# Reading a Nanobody Interface on DnaJ Homolog Subfamily B Member 9

The target is DnaJ homolog subfamily B member 9, and the binder is a nanobody numbered sequentially along its chain.

Target sequence: MGKDYYNVLGIQKGATEDEIKKAYRKQALRYHPDKNKSPKAEDKFKEIAEAYDVLSDPKKKDVYDRFGEEGTCSVDQTQHVVIKSDE

Starting nanobody sequence: QVQLQESGGGLVQAGGSLRLSCAASGTGFKILATGWYRQAPGKEREFVAAILRGDLEFYADSVKGRFTISRDNAKNTVYLQMNSLKPEDTAVYYCAVRAIRLSTGRLNSYWGQGTQVTVSS

Here is the predicted structure of the unmutated complex.
Amino acid sequence: MGKDYYNVLGIQKGATEDEIKKAYRKQALRYHPDKNKSPKAEDKFKEIAEAYDVLSDPKKKDVYDRFGEEGTCSVDQTQHVVIKSDE
Amino acid sequence: QVQLQESGGGLVQAGGSLRLSCAASGTGFKILATGWYRQAPGKEREFVAAILRGDLEFYADSVKGRFTISRDNAKNTVYLQMNSLKPEDTAVYYCAVRAIRLSTGRLNSYWGQGTQVTVSS
């Protein structure tokens, strides 16, 4: 679960809610089971849905932006912060 | 297993309205998308509308502005409100659900039996 949800959607951290929604819309059309029958498309369709579930919910997005995917799903009892570069 | 029950089809005059329902039941799934498809005699099944996670809606160009897809999460039911119906909307309408089966993590597609919509001129 160490995925970069912004990268999965093809956008940058700091993207607006509208940009996140547009990116999800574009990727969903691209990898929808009707348009793309490859095994890779199935995995991508699942990944983009997971990314959107987190980034479209303000509470989940705030946790994710501060702590990364591990902070939202980790079994680690410490408050381990996943910081992407440039603090 | 996901079980789908479609309802709401029938005969209607041109310009009229119908509301289709697709009720999903079962456990052990995460639904990623629910969509409506239609197939007229002698034609391929075509996409009509879909609703995805976060209530993101998609429509075929031929139905934009006339059809509205919506979801009632409390009832696990997706609706297709069809307004300003035309004879060319006559078809069997199918509900399809794309869901992850939690036991396997695999994405599966589940199809309803179809409901007939007939629009008389």

Every structure and every binding outcome described here was computed by a model, not measured at the bench, so none of it should be read as an experimental finding.

## CDR1, CDR2 and CDR3

With L32T in CDR1, L56F and F58W in CDR2, and L107W in CDR3, the candidate was predicted to grip the target far worse than the starting design, which therefore remained the incumbent. In the incumbent, the binder's L32 lay against the target's F45, K46 and A49. L56 covered K21, Y24 and R25, and F58 rested on R25 and L29. L107 packed against E42, F45 and K46, and its backbone hydrogen-bonded to E42. The model could not place the mutated binder confidently, so no new contacts can be read. One plausible reason is size, since three of the four mutations put a larger aromatic side chain where a smaller one had fitted. The four changes came together, so none can be singled out.

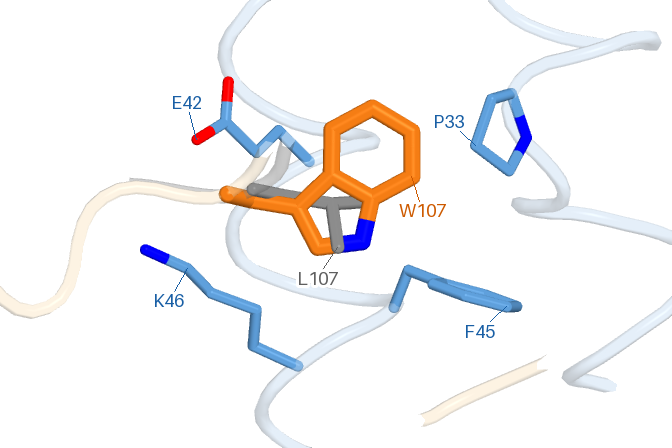
Close-up of L107W, with the old side chain in gray, the new one in orange and the target's P33, E42, F45 and K46 in blue. In every panel, a dashed line is a polar contact in that particular model; a bond that most other predictions lack is treated as absent in the text.

Following K30P in CDR1, L56P and F58L in CDR2, and I100E in CDR3, the binder–target complex showed much weaker predicted binding, and the starting design stayed the incumbent. The binder's K30 had formed a salt bridge with the target's D53, a pairing of opposite charges that proline cannot make. L56 and F58 had covered the stretch from K21 to L29, while I100 had packed on K46. Again the model gave no reliable placement for the mutated binder. Losing the positive charge at position 30 probably hurt, but the other three mutations could have contributed as much or more.

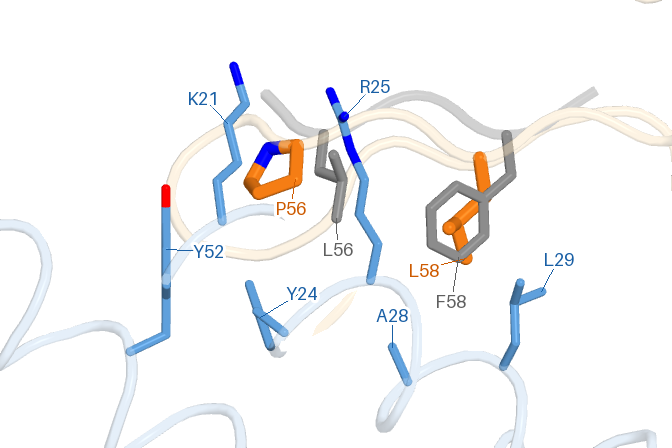
Close-up of L56P and F58L, with the target's K21, Y24, R25, A28, L29 and Y52.

When L32P and A33S in CDR1, G54L in CDR2 and I100V in CDR3 were introduced into the incumbent, predicted binding to the target improved. This candidate became the new incumbent, and all four mutations were carried forward. The binder shifted on the target. P32 kept its packing on F45 and A49 but gave up K46. S33 gained a hydrogen bond to H32 and packed on F45, which A33 had hardly met. L54 now lay against K21, Y24, R25 and Y52, where G54 had only grazed Y52. There were losses too: V100 no longer held a steady target contact, E57 lost its backbone hydrogen bond to R25, and F58 moved off R25. The added side-chain contact at positions 33 and 54 may explain the gain, though the mutations were never separated.

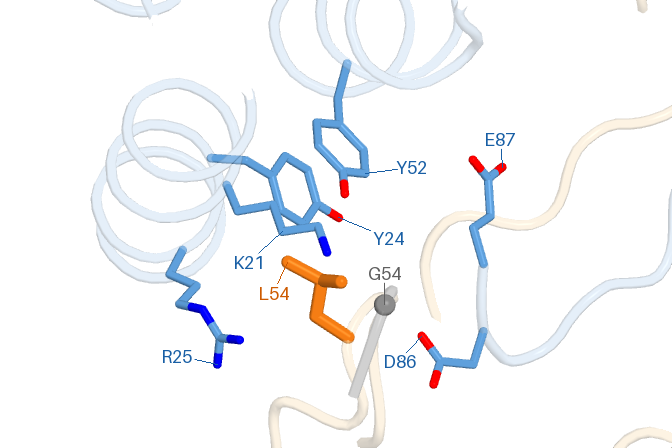
Close-up of G54L, with the target's K21, Y24, R25, Y52, D86 and E87.

F29V in CDR1, L52F and L54M in CDR2, and L107I in CDR3 made for a candidate that was, by prediction, likely a far poorer binder than the incumbent, which was kept. The incumbent's L52 packed on the target's A28, H32 and F45, L54 covered K21, Y24, R25 and Y52, and L107 rested on E42 and K46. F29 made only slight contact with V82. No trustworthy placement emerged for the mutated binder. All four replacements were still nonpolar, so lost greasiness is an unlikely explanation; a change in side-chain shape or size is a better guess. This candidate cannot say which position was responsible.

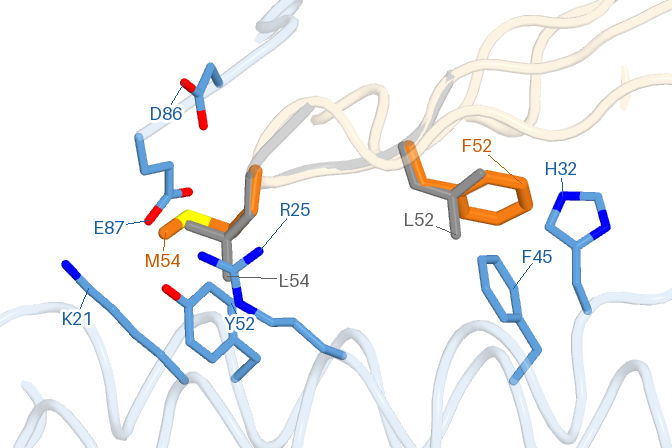
Close-up of L54M and L52F, with the target's K21, R25, H32, F45, Y52, D86 and E87.

Here is what T27N and I31L in CDR1, R53N in CDR2 and R98Y in CDR3 did to the binder in the model: together they lowered its predicted affinity by a large margin, and the incumbent stood. Two of the lost residues were arginines facing acids. The binder's R53 paired with the target's D53 while packing on Y24 and Y52, and R98 formed salt bridges with D34 and E42 while packing on P33. Neither asparagine nor tyrosine carries a positive charge, so the loss of these pairings is the likeliest reason. T27 and I31 had sat against V81 and I83, toward the target's far end, and their share is unknown. The new contacts could not be modelled with confidence.

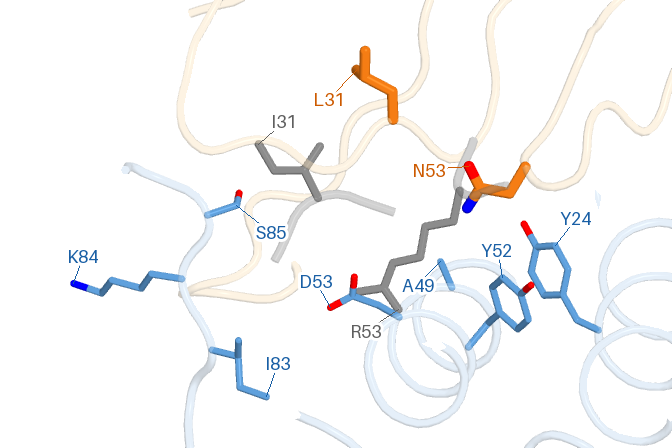
Close-up of R53N and I31L, with the target's Y24, A49, Y52, D53, I83, K84 and S85.

## CDR2 at positions 50 and 52

Put simply, A50L made this binder stick to the target far less tightly in the prediction, and the incumbent was unchanged. This was a single mutation in CDR2, so the effect belongs to it alone. The binder's A50 had only brushed the target's H32, which means there was little contact to lose. The likelier problem is what leucine added: a larger side chain in a spot that may have had no room for it. The model found no dependable placement for the mutant, so the clash itself remains an inference.

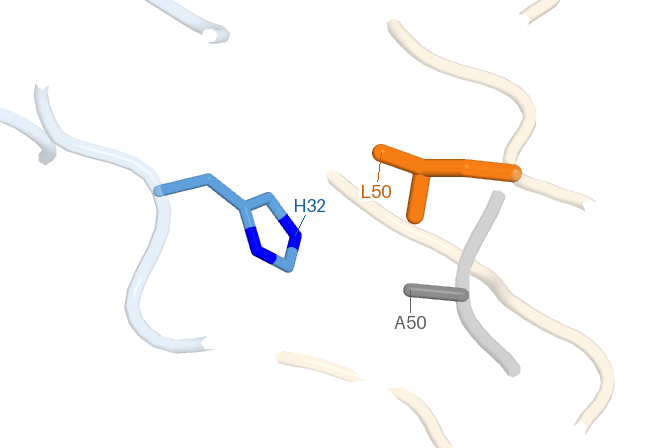
Close-up of A50L, with the target's H32.

With L52F alone, also in CDR2, this binder was predicted to grip the target far worse, so the incumbent was retained. The incumbent's L52 packed on the target's A28, H32 and F45, a mostly nonpolar patch. Phenylalanine is nonpolar too, so polarity does not account for the result. Its bulkier, flat ring probably did not fit where leucine had, although no confident placement was available to confirm this. Because the mutation was tested by itself, it also shows that L52F could have been enough to spoil the earlier candidate that carried it with three others.

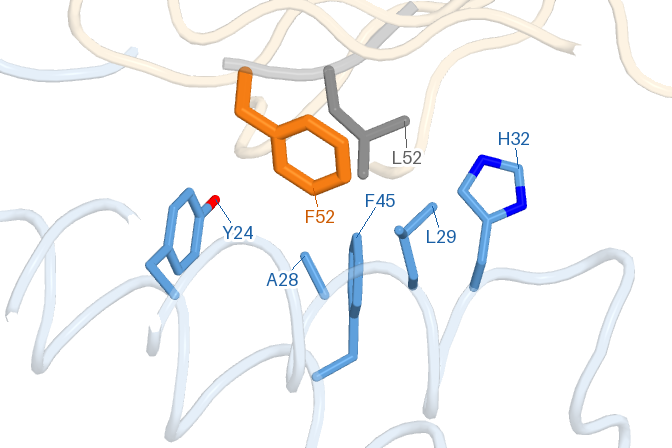
Close-up of L52F, with the target's Y24, A28, L29, H32 and F45.

## From CDR1 to the edge of CDR3

Following I31M in CDR1, R53F and D55M in CDR2, and G105W in CDR3, the binder–target complex showed severely impaired predicted binding, and the incumbent was kept. The binder's R53 again lost its salt bridge with the target's D53, this time to an uncharged aromatic ring. G105 had offered a backbone hydrogen bond to K46, and I31 had packed on I83. D55 had sat near D86, another negative charge, so removing it might have looked harmless. Still, any relief there did not rescue the candidate. The missing charge at position 53 is a reasonable suspect, but the model gave no clear placement and the mutations were not separated.

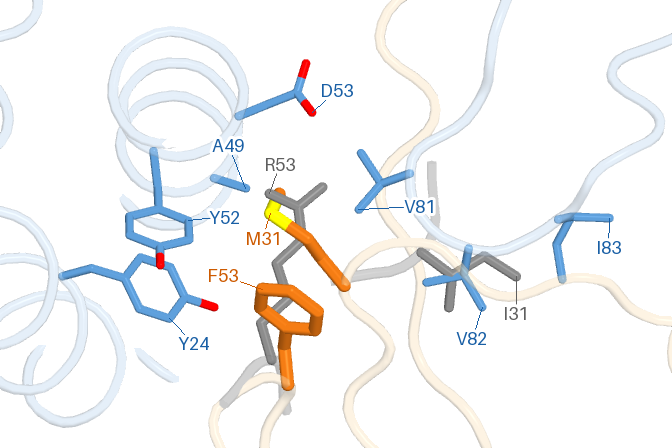
Close-up of R53F and I31M, with the target's Y24, A49, Y52, D53, V81, V82 and I83.

When L102F was introduced into the incumbent, predicted binding to the target held steady; with no gain, the incumbent was not replaced. Position 102 is in CDR3. The binder's L102 had packed on the target's Q79, while F102 made only slight contact with Q77. A contact was traded away with little predicted consequence, which suggests that this edge of the interface contributes little to binding.

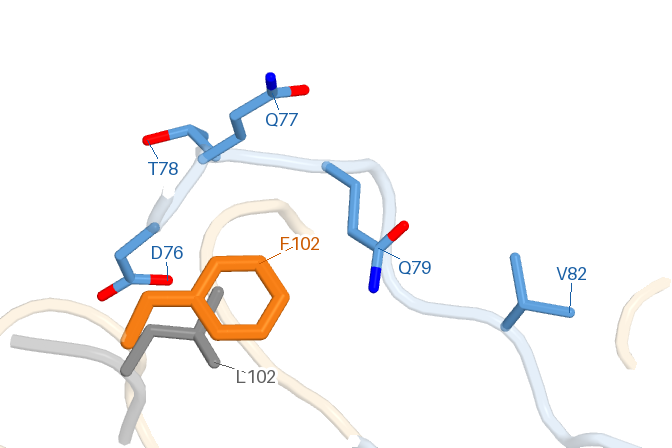
Close-up of L102F, with the target's D76, Q77, T78, Q79 and V82.

## CDR2 at positions 54 and 56

L56F in the binder's CDR2 was, by prediction, likely to give a far poorer binder than the incumbent, which stayed in place. Here the model did show the new contacts. L56 had packed on the target's R25 and L29; F56 kept R25, lost L29 and reached Y24 instead. Meanwhile the neighboring L54 lost its packing on both Y24 and R25. The larger aromatic ring may have crowded out L54, gaining one contact at the expense of others.

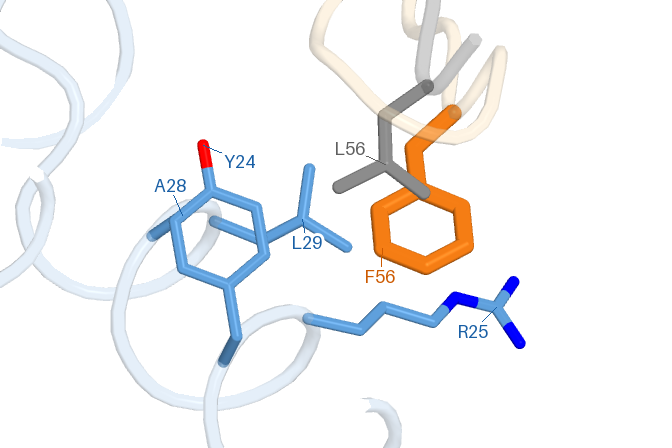
Close-up of L56F, with the target's Y24, R25, A28 and L29.

Here is what L54A in CDR2 did to this binder in the model: it raised predicted affinity, and the candidate became the new incumbent, with A54 carried forward. Alanine is much smaller than leucine, yet A54 still touched the target's K21, Y24, R25 and Y52, and its backbone gained a hydrogen bond to R25. The binder shifted, and the neighboring D55 picked up a salt bridge with K21 and a backbone hydrogen bond to R25. The smaller side chain may have let the loop settle into these polar contacts. Since this was a single mutation, the predicted gain can be assigned to it.

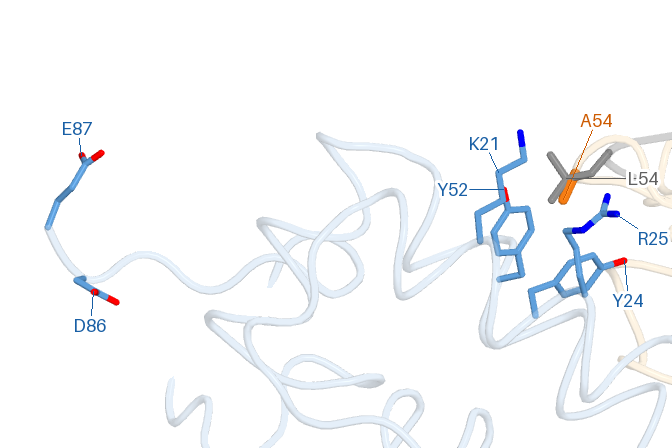
Close-up of L54A, with the target's K21, Y24, R25, Y52, D86 and E87.

Put simply, K30Y in CDR1, R53S and A54W in CDR2, and V100D in CDR3 made this binder stick to the target far less tightly in the prediction, leaving the incumbent as it was. Y30 packed on the target's A49 and D53 and hydrogen-bonded to the backbone of A49, but the salt bridge from K30 to D53 was gone. S53 still packed on Y24 and Y52, without R53's salt bridge to D53 or its hydrogen bond to S56. W54 touched only K21, and D55 lost both its salt bridge and its backbone hydrogen bond. D100 came close to E50, a like charge. L107 gained packing on F45, which evidently did not compensate. The loss of both positive charges near D53 is a likely contributor, though not a proven sole cause.

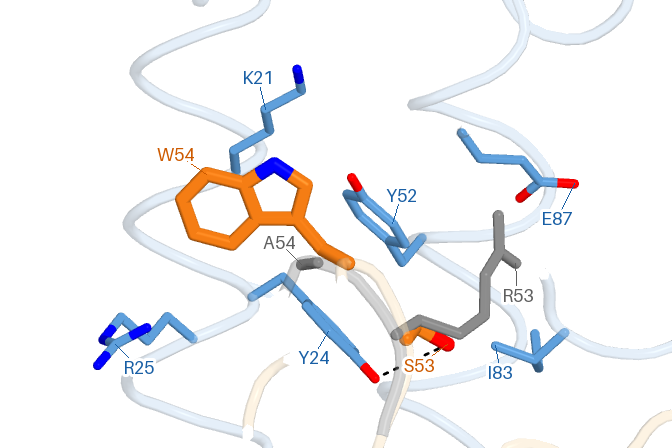
Close-up of A54W and R53S, with the target's K21, Y24, R25, Y52, I83 and E87.

With A54Y alone in CDR2, this binder was predicted to grip the target far worse, and the incumbent held its place. The binder's A54 had rested against the target's K21, Y24, R25 and Y52, with its backbone bonded to R25. Tyrosine's much larger side chain probably could not share that space, though the model produced no reliable placement to show what happened instead.

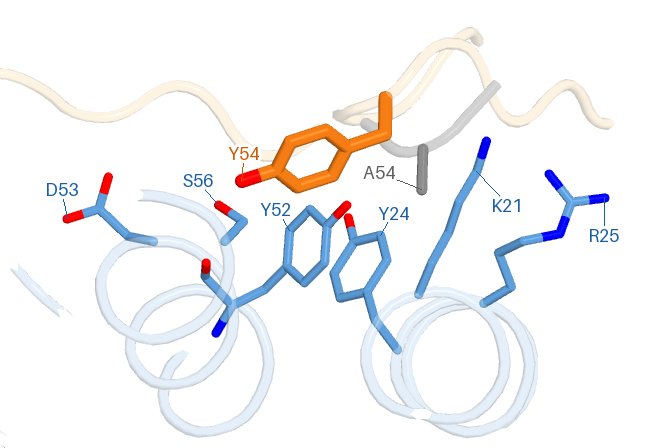
Close-up of A54Y, with the target's K21, Y24, R25, Y52, D53 and S56.

Following R53F, A54I, L56E and F58Y, all in CDR2, the binder–target complex showed drastically impaired predicted binding, and the incumbent was not displaced. The binder's R53 had paired with the target's D53 and hydrogen-bonded to S56. L56 had packed on R25, A28 and L29, and F58 had covered L29, H32, D34 and K35. Glutamate at position 56 could in principle have attracted R25, but it also put a charge beside the nonpolar A28 and L29, a plausible reason for the decline. No confident placement was found, and the four effects cannot be untangled.

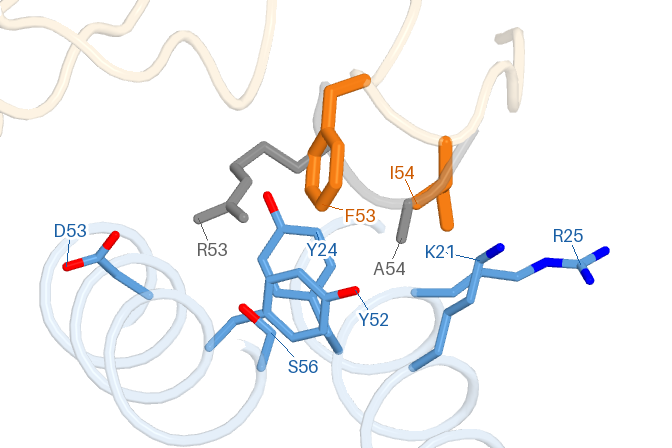
Close-up of R53F and A54I, with the target's K21, Y24, R25, Y52, D53 and S56.

When L56G was introduced into CDR2 of the incumbent, predicted binding to the target declined sharply, so the incumbent was kept. L56 had packed on the target's R25, A28 and L29, while G56 only grazed R25. L52 moved onto L29, but A54 lost its packing on R25 and D55 lost its backbone hydrogen bond there. Glycine has no side chain to cover this patch, which probably explains much of the predicted loss.

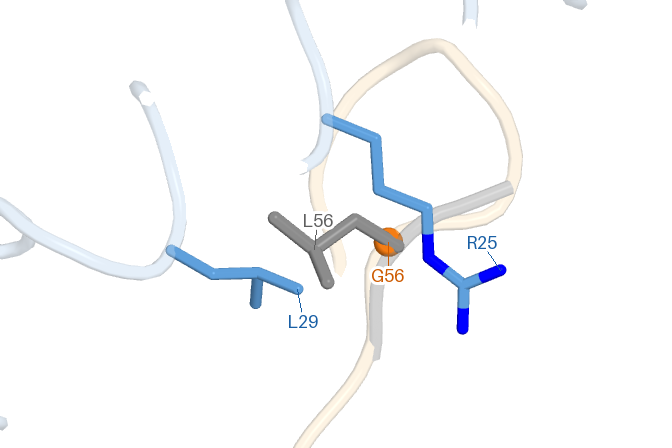
Close-up of L56G, with the target's R25 and L29.

S33G in CDR1, A54F and L56I in CDR2, and L107A in CDR3 together gave what was, by prediction, likely a far poorer binder than the incumbent, which was retained. The binder's S33 had hydrogen-bonded to the target's H32 and packed on F45, an interaction glycine's missing side chain cannot supply. A54 and L56 had covered the stretch from K21 to L29, and L107 had packed on E42 and K46. The large ring at position 54 is a reasonable suspect, given the prediction for tyrosine there, but the modelled placement was too uncertain to tell.

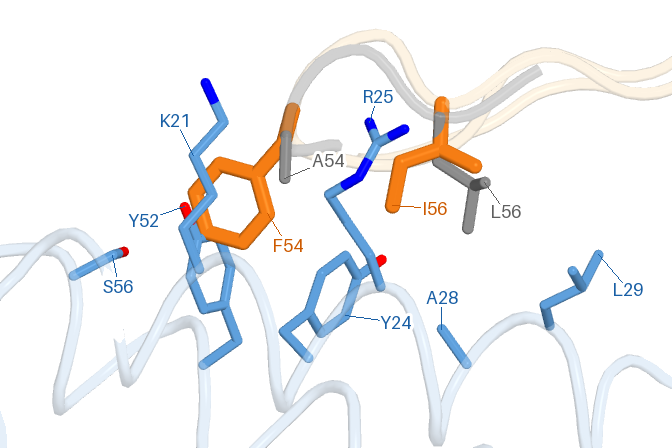
Close-up of A54F and L56I, with the target's K21, Y24, R25, A28, L29, Y52 and S56.

## The whole interface

The best design overall was the last incumbent, which differs from the start by L32P, A33S, G54A and I100V. It was predicted to bind far better than the starting design, and its modelled interface is confident.

Final nanobody sequence: QVQLQESGGGLVQAGGSLRLSCAASGTGFKIPSTGWYRQAPGKEREFVAAILRADLEFYADSVKGRFTISRDNAKNTVYLQMNSLKPEDTAVYYCAVRAVRLSTGRLNSYWGQGTQVTVSS

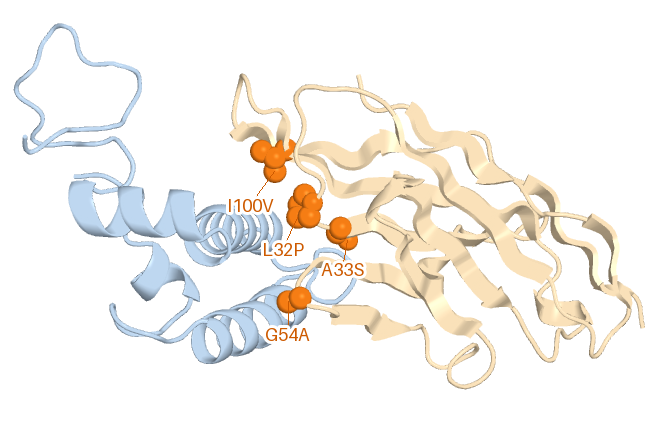
The whole final complex, with the target in pale blue, the binder in pale orange and the side chains that differ from the start shown as orange spheres.

## What this target wants from a binder

The predictions favor positive charge opposite the target's acids. The binder's K30 and R53 both pair with D53, and R98 pairs with D34. Every candidate that removed one of these charges was predicted to be far worse, though always alongside other mutations, so their individual worth is unproven.

In CDR2, the predictions favor close attention to size. Position 56 wants leucine, which covers R25, A28 and L29: phenylalanine and glycine each failed alone in the model, and proline, glutamate and isoleucine appeared only in poor combinations. Position 54 wants alanine. Leucine there was part of an improved design, but alanine was predicted to be better still, and tyrosine alone was much worse. Position 52 favors leucine over phenylalanine, and position 50 favors alanine over leucine. F58 lies across L29, H32, D34 and K35 in the final model, and its replacements were tried only in groups that fared badly.

Elsewhere the evidence is softer. P32 and S33 arrived in an improved group, with S33 offering H32 a hydrogen bond. L107 packs on E42 and K46, and G105 supplies a backbone hydrogen bond to K46; changes at either position appeared only in poor combinations. Position 102 tolerated phenylalanine and seems a freer place to vary.

What the predictions advise against, then, is adding bulk at positions 50, 52, 54 and 56, stripping position 56 down to glycine, and giving up the positive charges that face D53 and D34.